# Changing a minibinder against a bacterial Fic family protein

The target is a bacterial Fic family protein: MTNEEIEFLKESNAIEREYSDKALQDAIKAWQYLKKQDKLTDKVVLRTHELLTKRIMHPDASGRLRQCKVYIGGREGMEWRMIPDALDEWCKDANTSAKVPGIDGKHIKIDHVAYEKIHPFVDGNGRTGRMFLNWARIKAGLPILIIHEGAEQYEYYKWFEDPRA

The starting minibinder: MSEEILVNIRARFRGPPSERSIAVYVDSLPVESVDELVAFLRKVGIEVSEEARAELERAFREARDGKEPVKVAEKDGREVFVSVFLREER

Structure prediction before any mutation:
């Protein structure tokens, strides 16, 4: 684990107002698993989420796609029955972007926004999404992107064109 | 310079979710008052108790960094937390 990787995970947790050492240790385990994967698949996405959340989330939620409504800001997110197909297509897109990232990782950024619009879990979507973003950046030979809590976090939210947050 | 109050809203599932469950994820929502926040929460299906309202009033007065979230609802193993903080300048 490099110092940059540790900082990335700490700041990604801080964006979610999670500051505990135990949460950082869980994030490290999830990240180490993810780094070993040559491709993103549905199973890789679910296992990454499980490793991140199994200490704090019920087993029927940790590593399991949501089967309920979500409000992202003031709007209802993707209908949950659509998630399995949407996630499968998203993984294909992410694997392509890891090979053809575009200028400064533009395609990887687009994929990150799409993942968060799918919002596949009841919780943990931000942290896992940022892990997949950096997984793709590493595969593409790009530097890890660290989004710091605070001013950078507010600029990051502008990626989503979120009308309500 | 004026200081703006922002809230994050999160749901945590310690119990099993069901199809009737509602997750919520809100980042950096500006709010002018506890009344406005409670109205927003009600709009997305979250009822705030009088006790949680009092805790929110305190959090609005003492807002600094949002590291002490207020639990505003709990139902069937779903807990909803609000973090109250000030927008900081670099």

All structures and outcomes here are computed predictions, with nothing measured in a lab.

## Step 1: R10→K and E19→Y

Together, R10→K and E19→Y are predicted to impair binding severely. In the starting design, which is the first template, strand residue R10 forms a salt bridge with target E16, and loop residue E19 rests against target W80. Lysine keeps the charge with less reach, but the variant has no reliable pose, so the cause stays open.

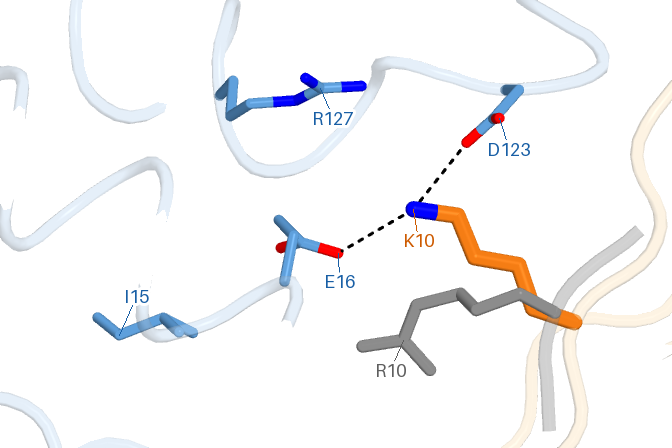
R10→K near target E16, D123 and R127, with the old side chain gray, the new one orange and target residues blue. Each close-up shows one of several predicted models, with close polar atoms joined by dashes; only those that persist from model to model count as bonds in the text.

## Step 2: E19→Y and S21→L

This pair underperforms in silico. The binder's loop gives up its packing on target W80 and C68, and the larger side chains only graze Q67, C68 and K69. Binder F13 also loses its backbone hydrogen bond to target H58, suggesting that the added bulk shifts the fit. The template stays.

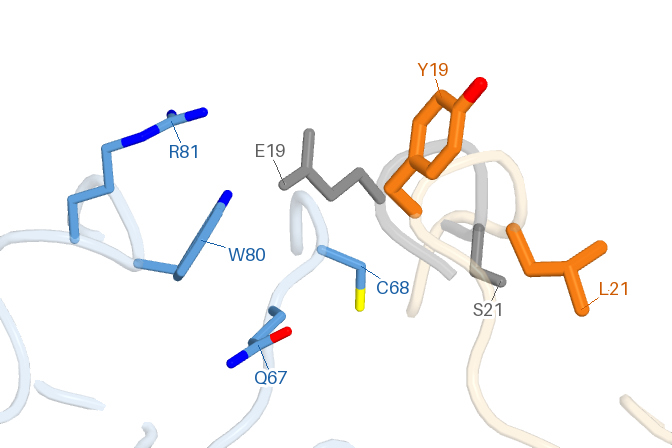
E19→Y and S21→L with target Q67, C68, W80 and R81.

## Step 3: E19→I and Y25→I

These isoleucines underperform badly in silico and are dropped. Template Y25, on the second strand, pairs its backbone with target Y71 and G73, while its side chain hydrogen-bonds to E16 and lies against H119. No dependable pose emerges to show what isoleucine does at either position.

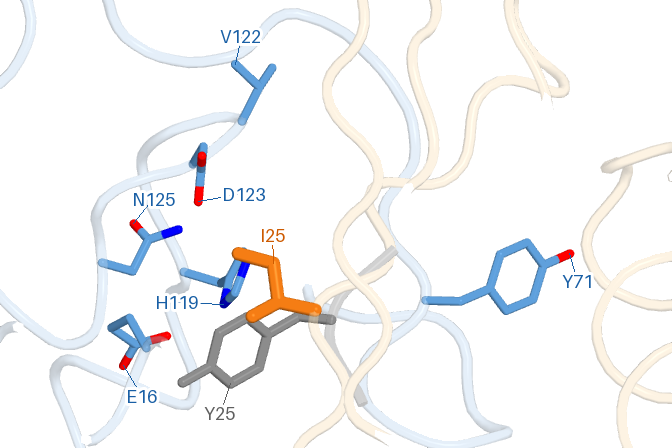
Y25→I laid onto the earlier design's pose, with target E16, Y71, H119 and V122.

## Step 4: N8→L and R14→Y

Predicted binding is greatly impaired by N8→L with R14→Y. In the template, strand residue N8 only brushes target R17, and loop residue R14 brushes I56 and H58. Such light contacts don't explain why the variant lacks a credible pose. Neither change is kept.

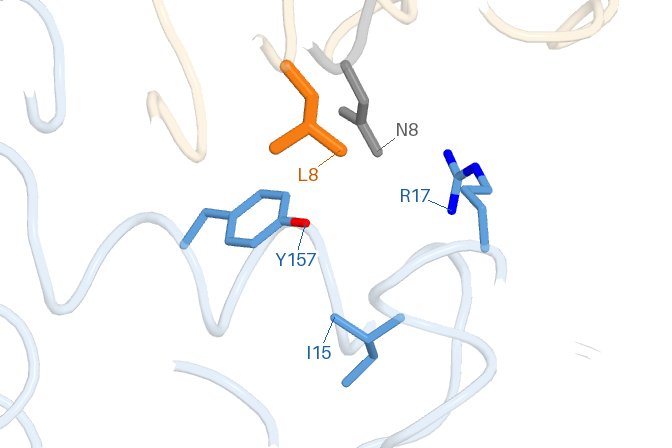
N8→L beside target I15, R17 and Y157.

## Step 5: F13→L and R87→V

The variant falls far below the template in silico, with no trustworthy pose. Binder F13 bonds to target H58 through its backbone and packs against V122, whereas R87 hardly reaches Y154. Leucine may fill the aromatic ring's space poorly, though the changes aren't separated.

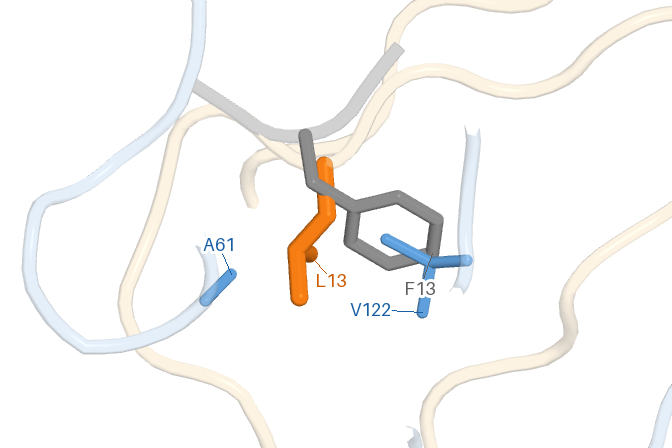
F13→L with target A61 and V122.

## Step 6: S18→T, Y25→S and E88→P

This trio is predicted to improve binding and becomes the template. Binder S25 loses the tyrosine's contacts with target E16 and H119 but keeps the backbone pairing with Y71 and G73, so the ring appears dispensable. Near the binder's C-terminus, P88 packs against target Y154, where glutamate made no lasting contact. Proline suits an aromatic face, but the credit cannot be divided. T18, like serine, only skims target Q67 and C68.

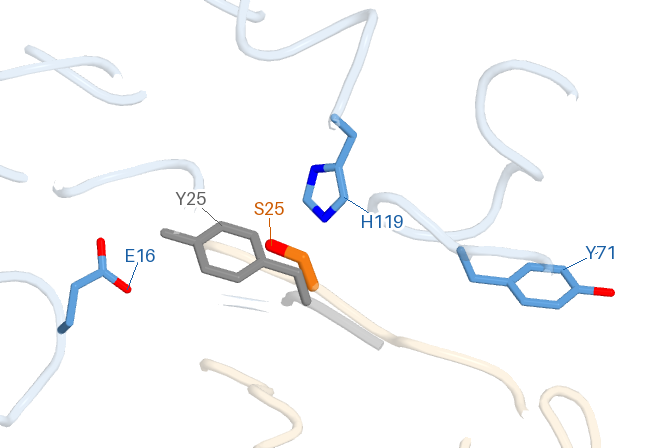
Y25→S with target E16, Y71 and H119.

## Step 7: T18→S and R20→N

With T18→S and R20→N, the design outperforms the template in silico and replaces it. Neither loop position explains this directly: 18 still skims the target, and 20 makes no steady contact. Elsewhere, binder L6 gains packing on target Y154, and N8 packs on and hydrogen-bonds to Y157. Binder E19 and F85 lose their packing on W80 and Y154, respectively, so the binder may have resettled.

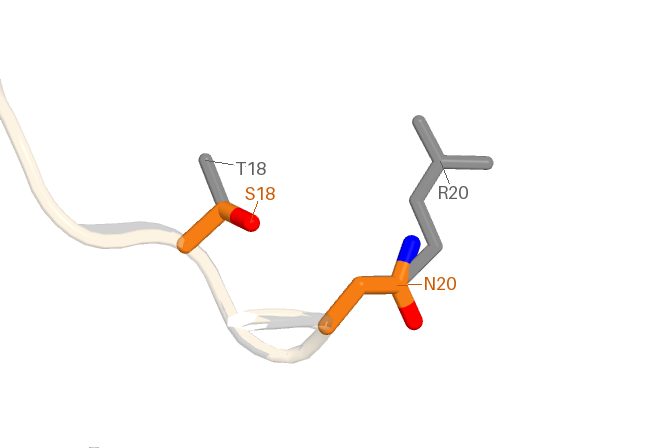
T18→S and R20→N, with no target residue close enough to draw.

## Step 8: A11→M and D27→E

These longer side chains are predicted to impair binding sharply, leaving the template unchanged. Strand residue A11 sits just within reach of target V122 and D123, and loop residue D27 lies against Y157. Crowding is plausible at either site, but there is no reliable pose to check.

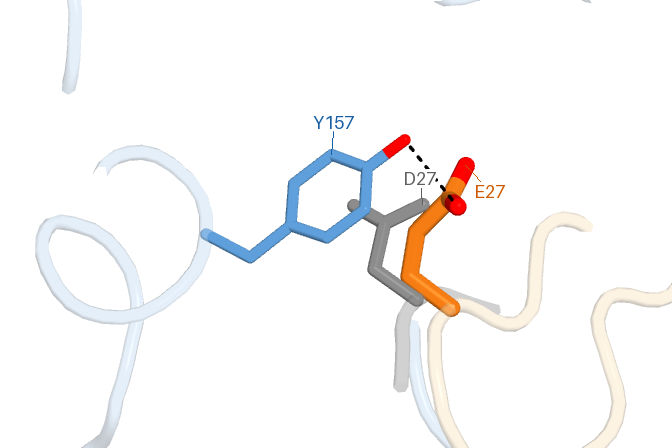
D27→E next to target Y157.

## Step 9: R10→E, F13→Y and S83→N

The combination underperforms heavily in silico, again without a convincing pose, and is discarded. Binder E10 puts an acid where arginine paired with target E16. Y13 adds a hydroxyl to the ring that packed on target V122, and N83 replaces a strand serine that grazed R17. Charge repulsion is a likely contributor, though it isn't isolated.

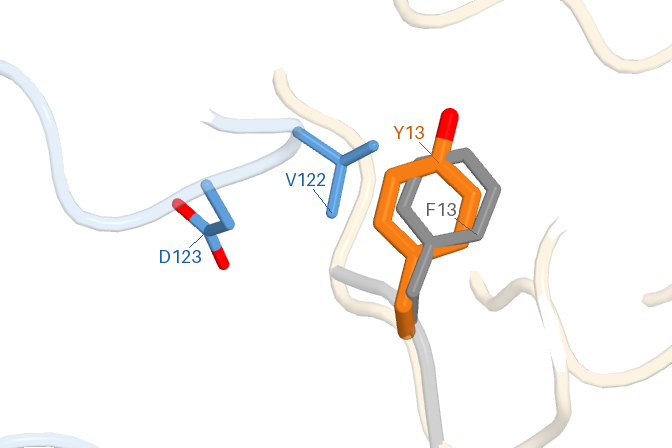
F13→Y near target V122 and D123.

## Step 10: S18→T and F85→Y

S18→T plus F85→Y is predicted to improve binding, and both enter the template. Binder position 18 still only brushes target Q67 and C68. On the fourth strand, Y85 keeps a faint contact with target R17 and adds one with Y157. Position 18 has now switched both ways in improved designs, hinting that the accompanying changes matter more, but these contacts explain little.

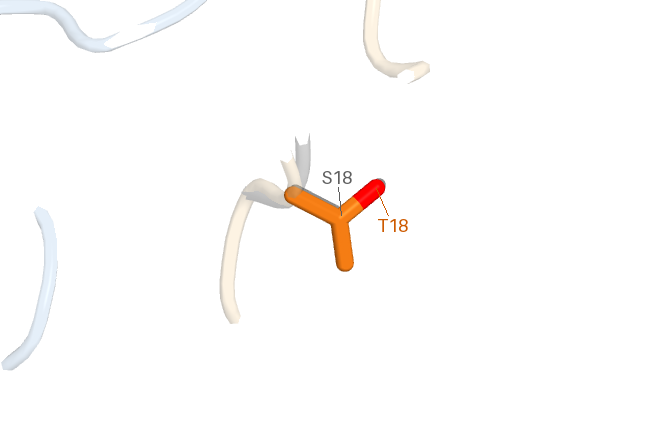
S18→T, with no target residue near enough to show.

## Step 11: F40→I and Y85→K

The template far outperforms this pair in silico. Helix residue F40 covers target G74, a contact the shorter isoleucine loses. Binder K85 hydrogen-bonds to target Q153 but brings a positive charge close to R17. A binder loop also lets go: D65 loses its backbone hydrogen bond to target R17, and K67 loses its packing on Y19 and salt bridge with E149. Repulsion and lost packing could both contribute.

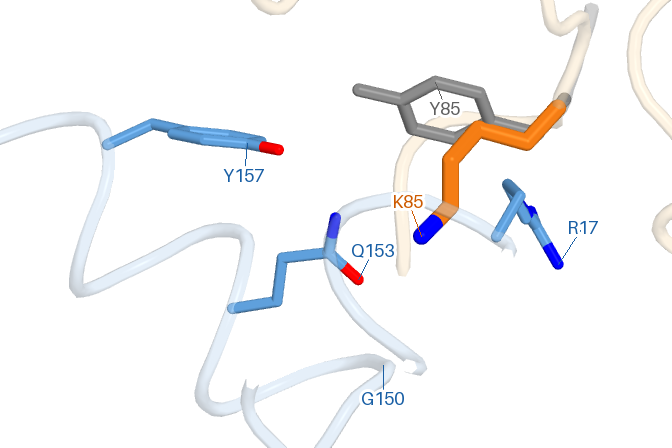
Y85→K among target R17, G150, Q153 and Y157.

## Step 12: R14→F and G66→V

These changes are predicted to impair binding and are not kept. Binder F14 grazes target H58, much as arginine did, but no longer reaches I56. More suggestively, the backbone hydrogen bonds from binder D65 and G66 to target R17 disappear. Glycine allows loop shapes that valine resists, which may be the reason.

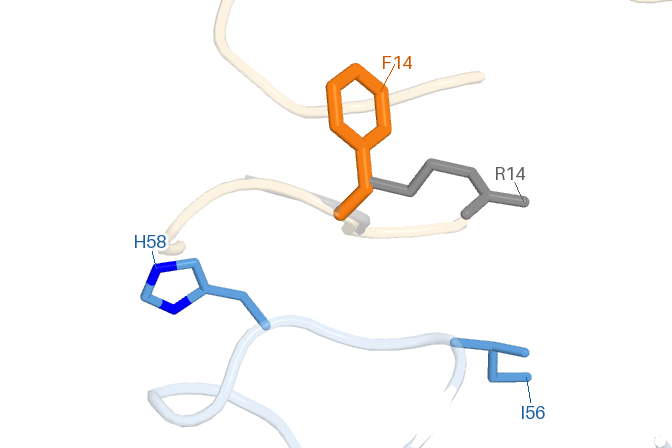
R14→F beside target I56 and H58.

## Step 13: P17→A, I22→V and V26→R

This set underperforms by a wide margin in silico, so the template stands. Binder P17 nestles against target D60, A61 and V122, whereas alanine retains only a faint touch on V122. On the second strand, V22 still packs on target Y71, and R26 stays against G73, adding a hydrogen bond to its backbone. Losing proline's packing and rigidity is the likeliest cost.

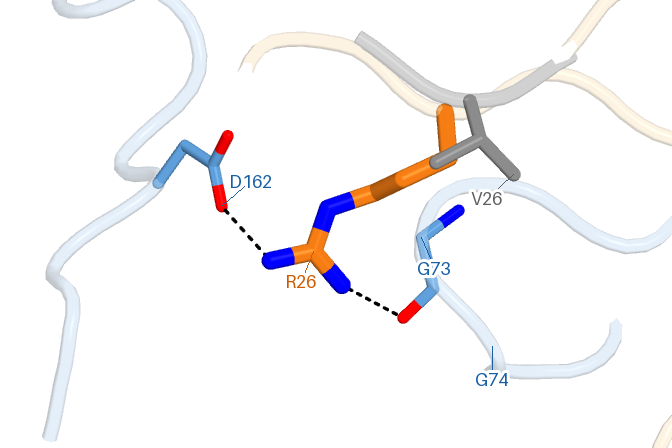
V26→R with target G73, G74 and D162.

## Step 14: R10→E, E19→M and D65→G

Binding is predicted to be much impaired, and none of these changes carries forward. Binder E10 trades the salt bridge for likely repulsion from target E16 and D123, while M19 only skims the surface around W80. Binder positions 65 and 66 lose their hold on target R17, K67 leaves Y19, and P88 leaves G150. New packing of binder S28 on target Y157 apparently cannot compensate.

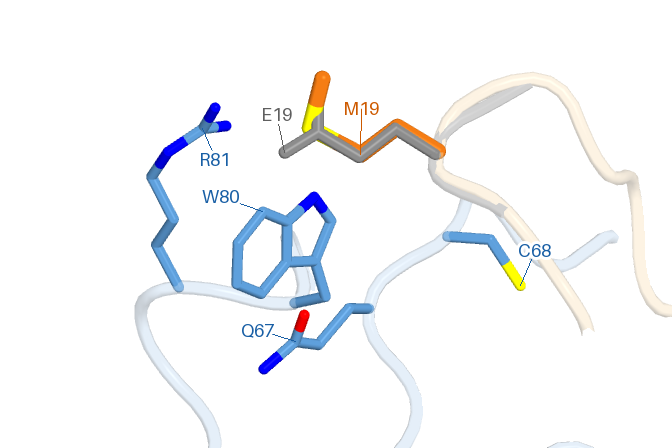
E19→M near target Q67, C68, W80 and R81.

## Step 15: P16→S and D27→N

This pair leaves predicted binding essentially unchanged, and the template is retained. Binder S16 keeps proline's packing on target H58 and D60 and adds a hydrogen bond to D60. N27 rests on target Y157 as aspartate did, suggesting that this contact needs no negative charge.

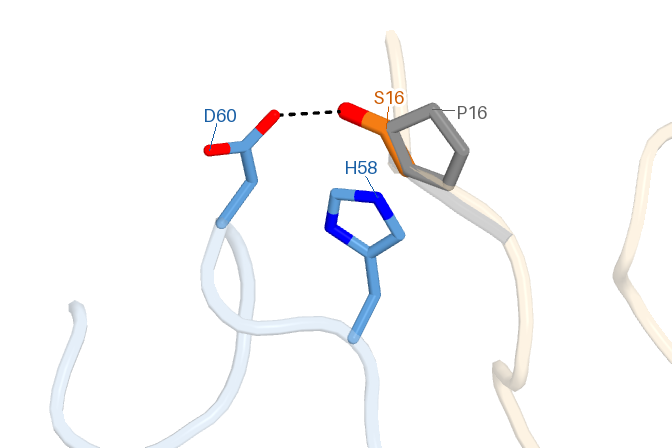
P16→S with target H58 and D60.

## Step 16: S21→D and G66→P

S21→D with G66→P underperforms drastically in silico. Binder D21 still packs on target C68, but with proline at 66, the loop loses its backbone bonds to target R17. As with valine, restricting the glycine's conformation may be responsible. Binder F13 also loses its backbone bond to target H58.

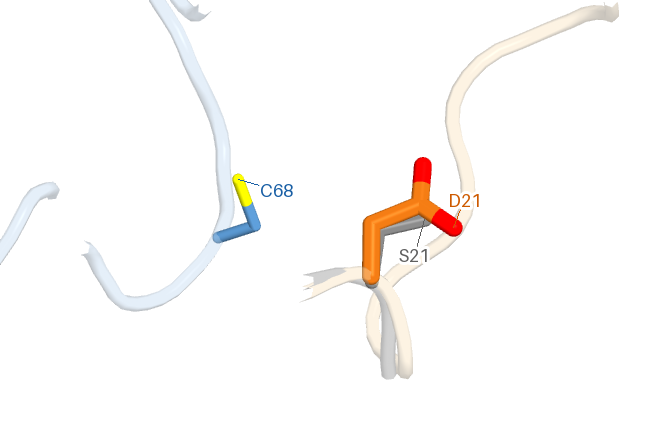
S21→D against target C68.

## The final design

The best design is the template from step 10, which far outperforms the start in silico and has a confidently predicted interface. It carries S18→T, R20→N, Y25→S, F85→Y and E88→P.

Its sequence: MSEEILVNIRARFRGPPTENSIAVSVDSLPVESVDELVAFLRKVGIEVSEEARAELERAFREARDGKEPVKVAEKDGREVFVSVYLRPER

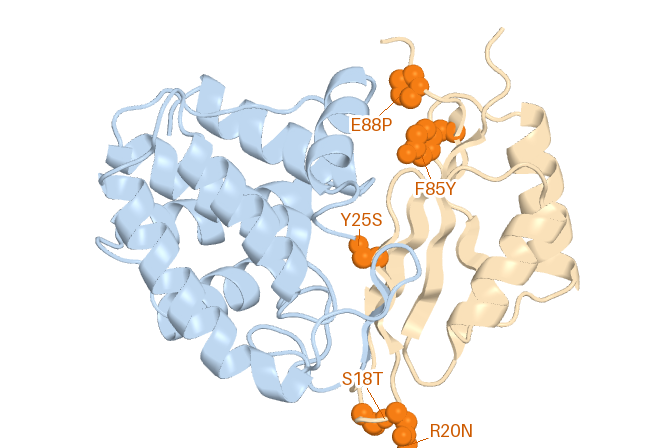
The final complex, with the target pale blue, the binder pale orange and side chains that differ from the start as orange spheres.

## What this target wants

The predictions favor a binder strand paired with the target's K69–G73 edge through the backbones of A23 and S25, where small side chains suffice. Around it, hydrophobic binder residues I22 and V44 meet target Y71, while V26 and F40 cover G73 and G74.

They also favor arginine at binder 10, facing target E16, along with phenylalanine at 13 and proline at 17 against target V122. Binder 16 appears to accept proline or serine. Glycine at 66 seems to help the loop bond to target R17, with binder K67 reaching Y19 and E149. The target helix around Y154 takes packing from binder L6, S28, R87 and P88, while Y157 takes a hydrogen bond from N8 and packing from aspartate or asparagine at 27.

The predictions disfavor an acid near target E16 and D123, lysine near target R17, larger hydrophobic residues at binder 19, and valine or proline at 66. Since every change came with others, these preferences remain inferences.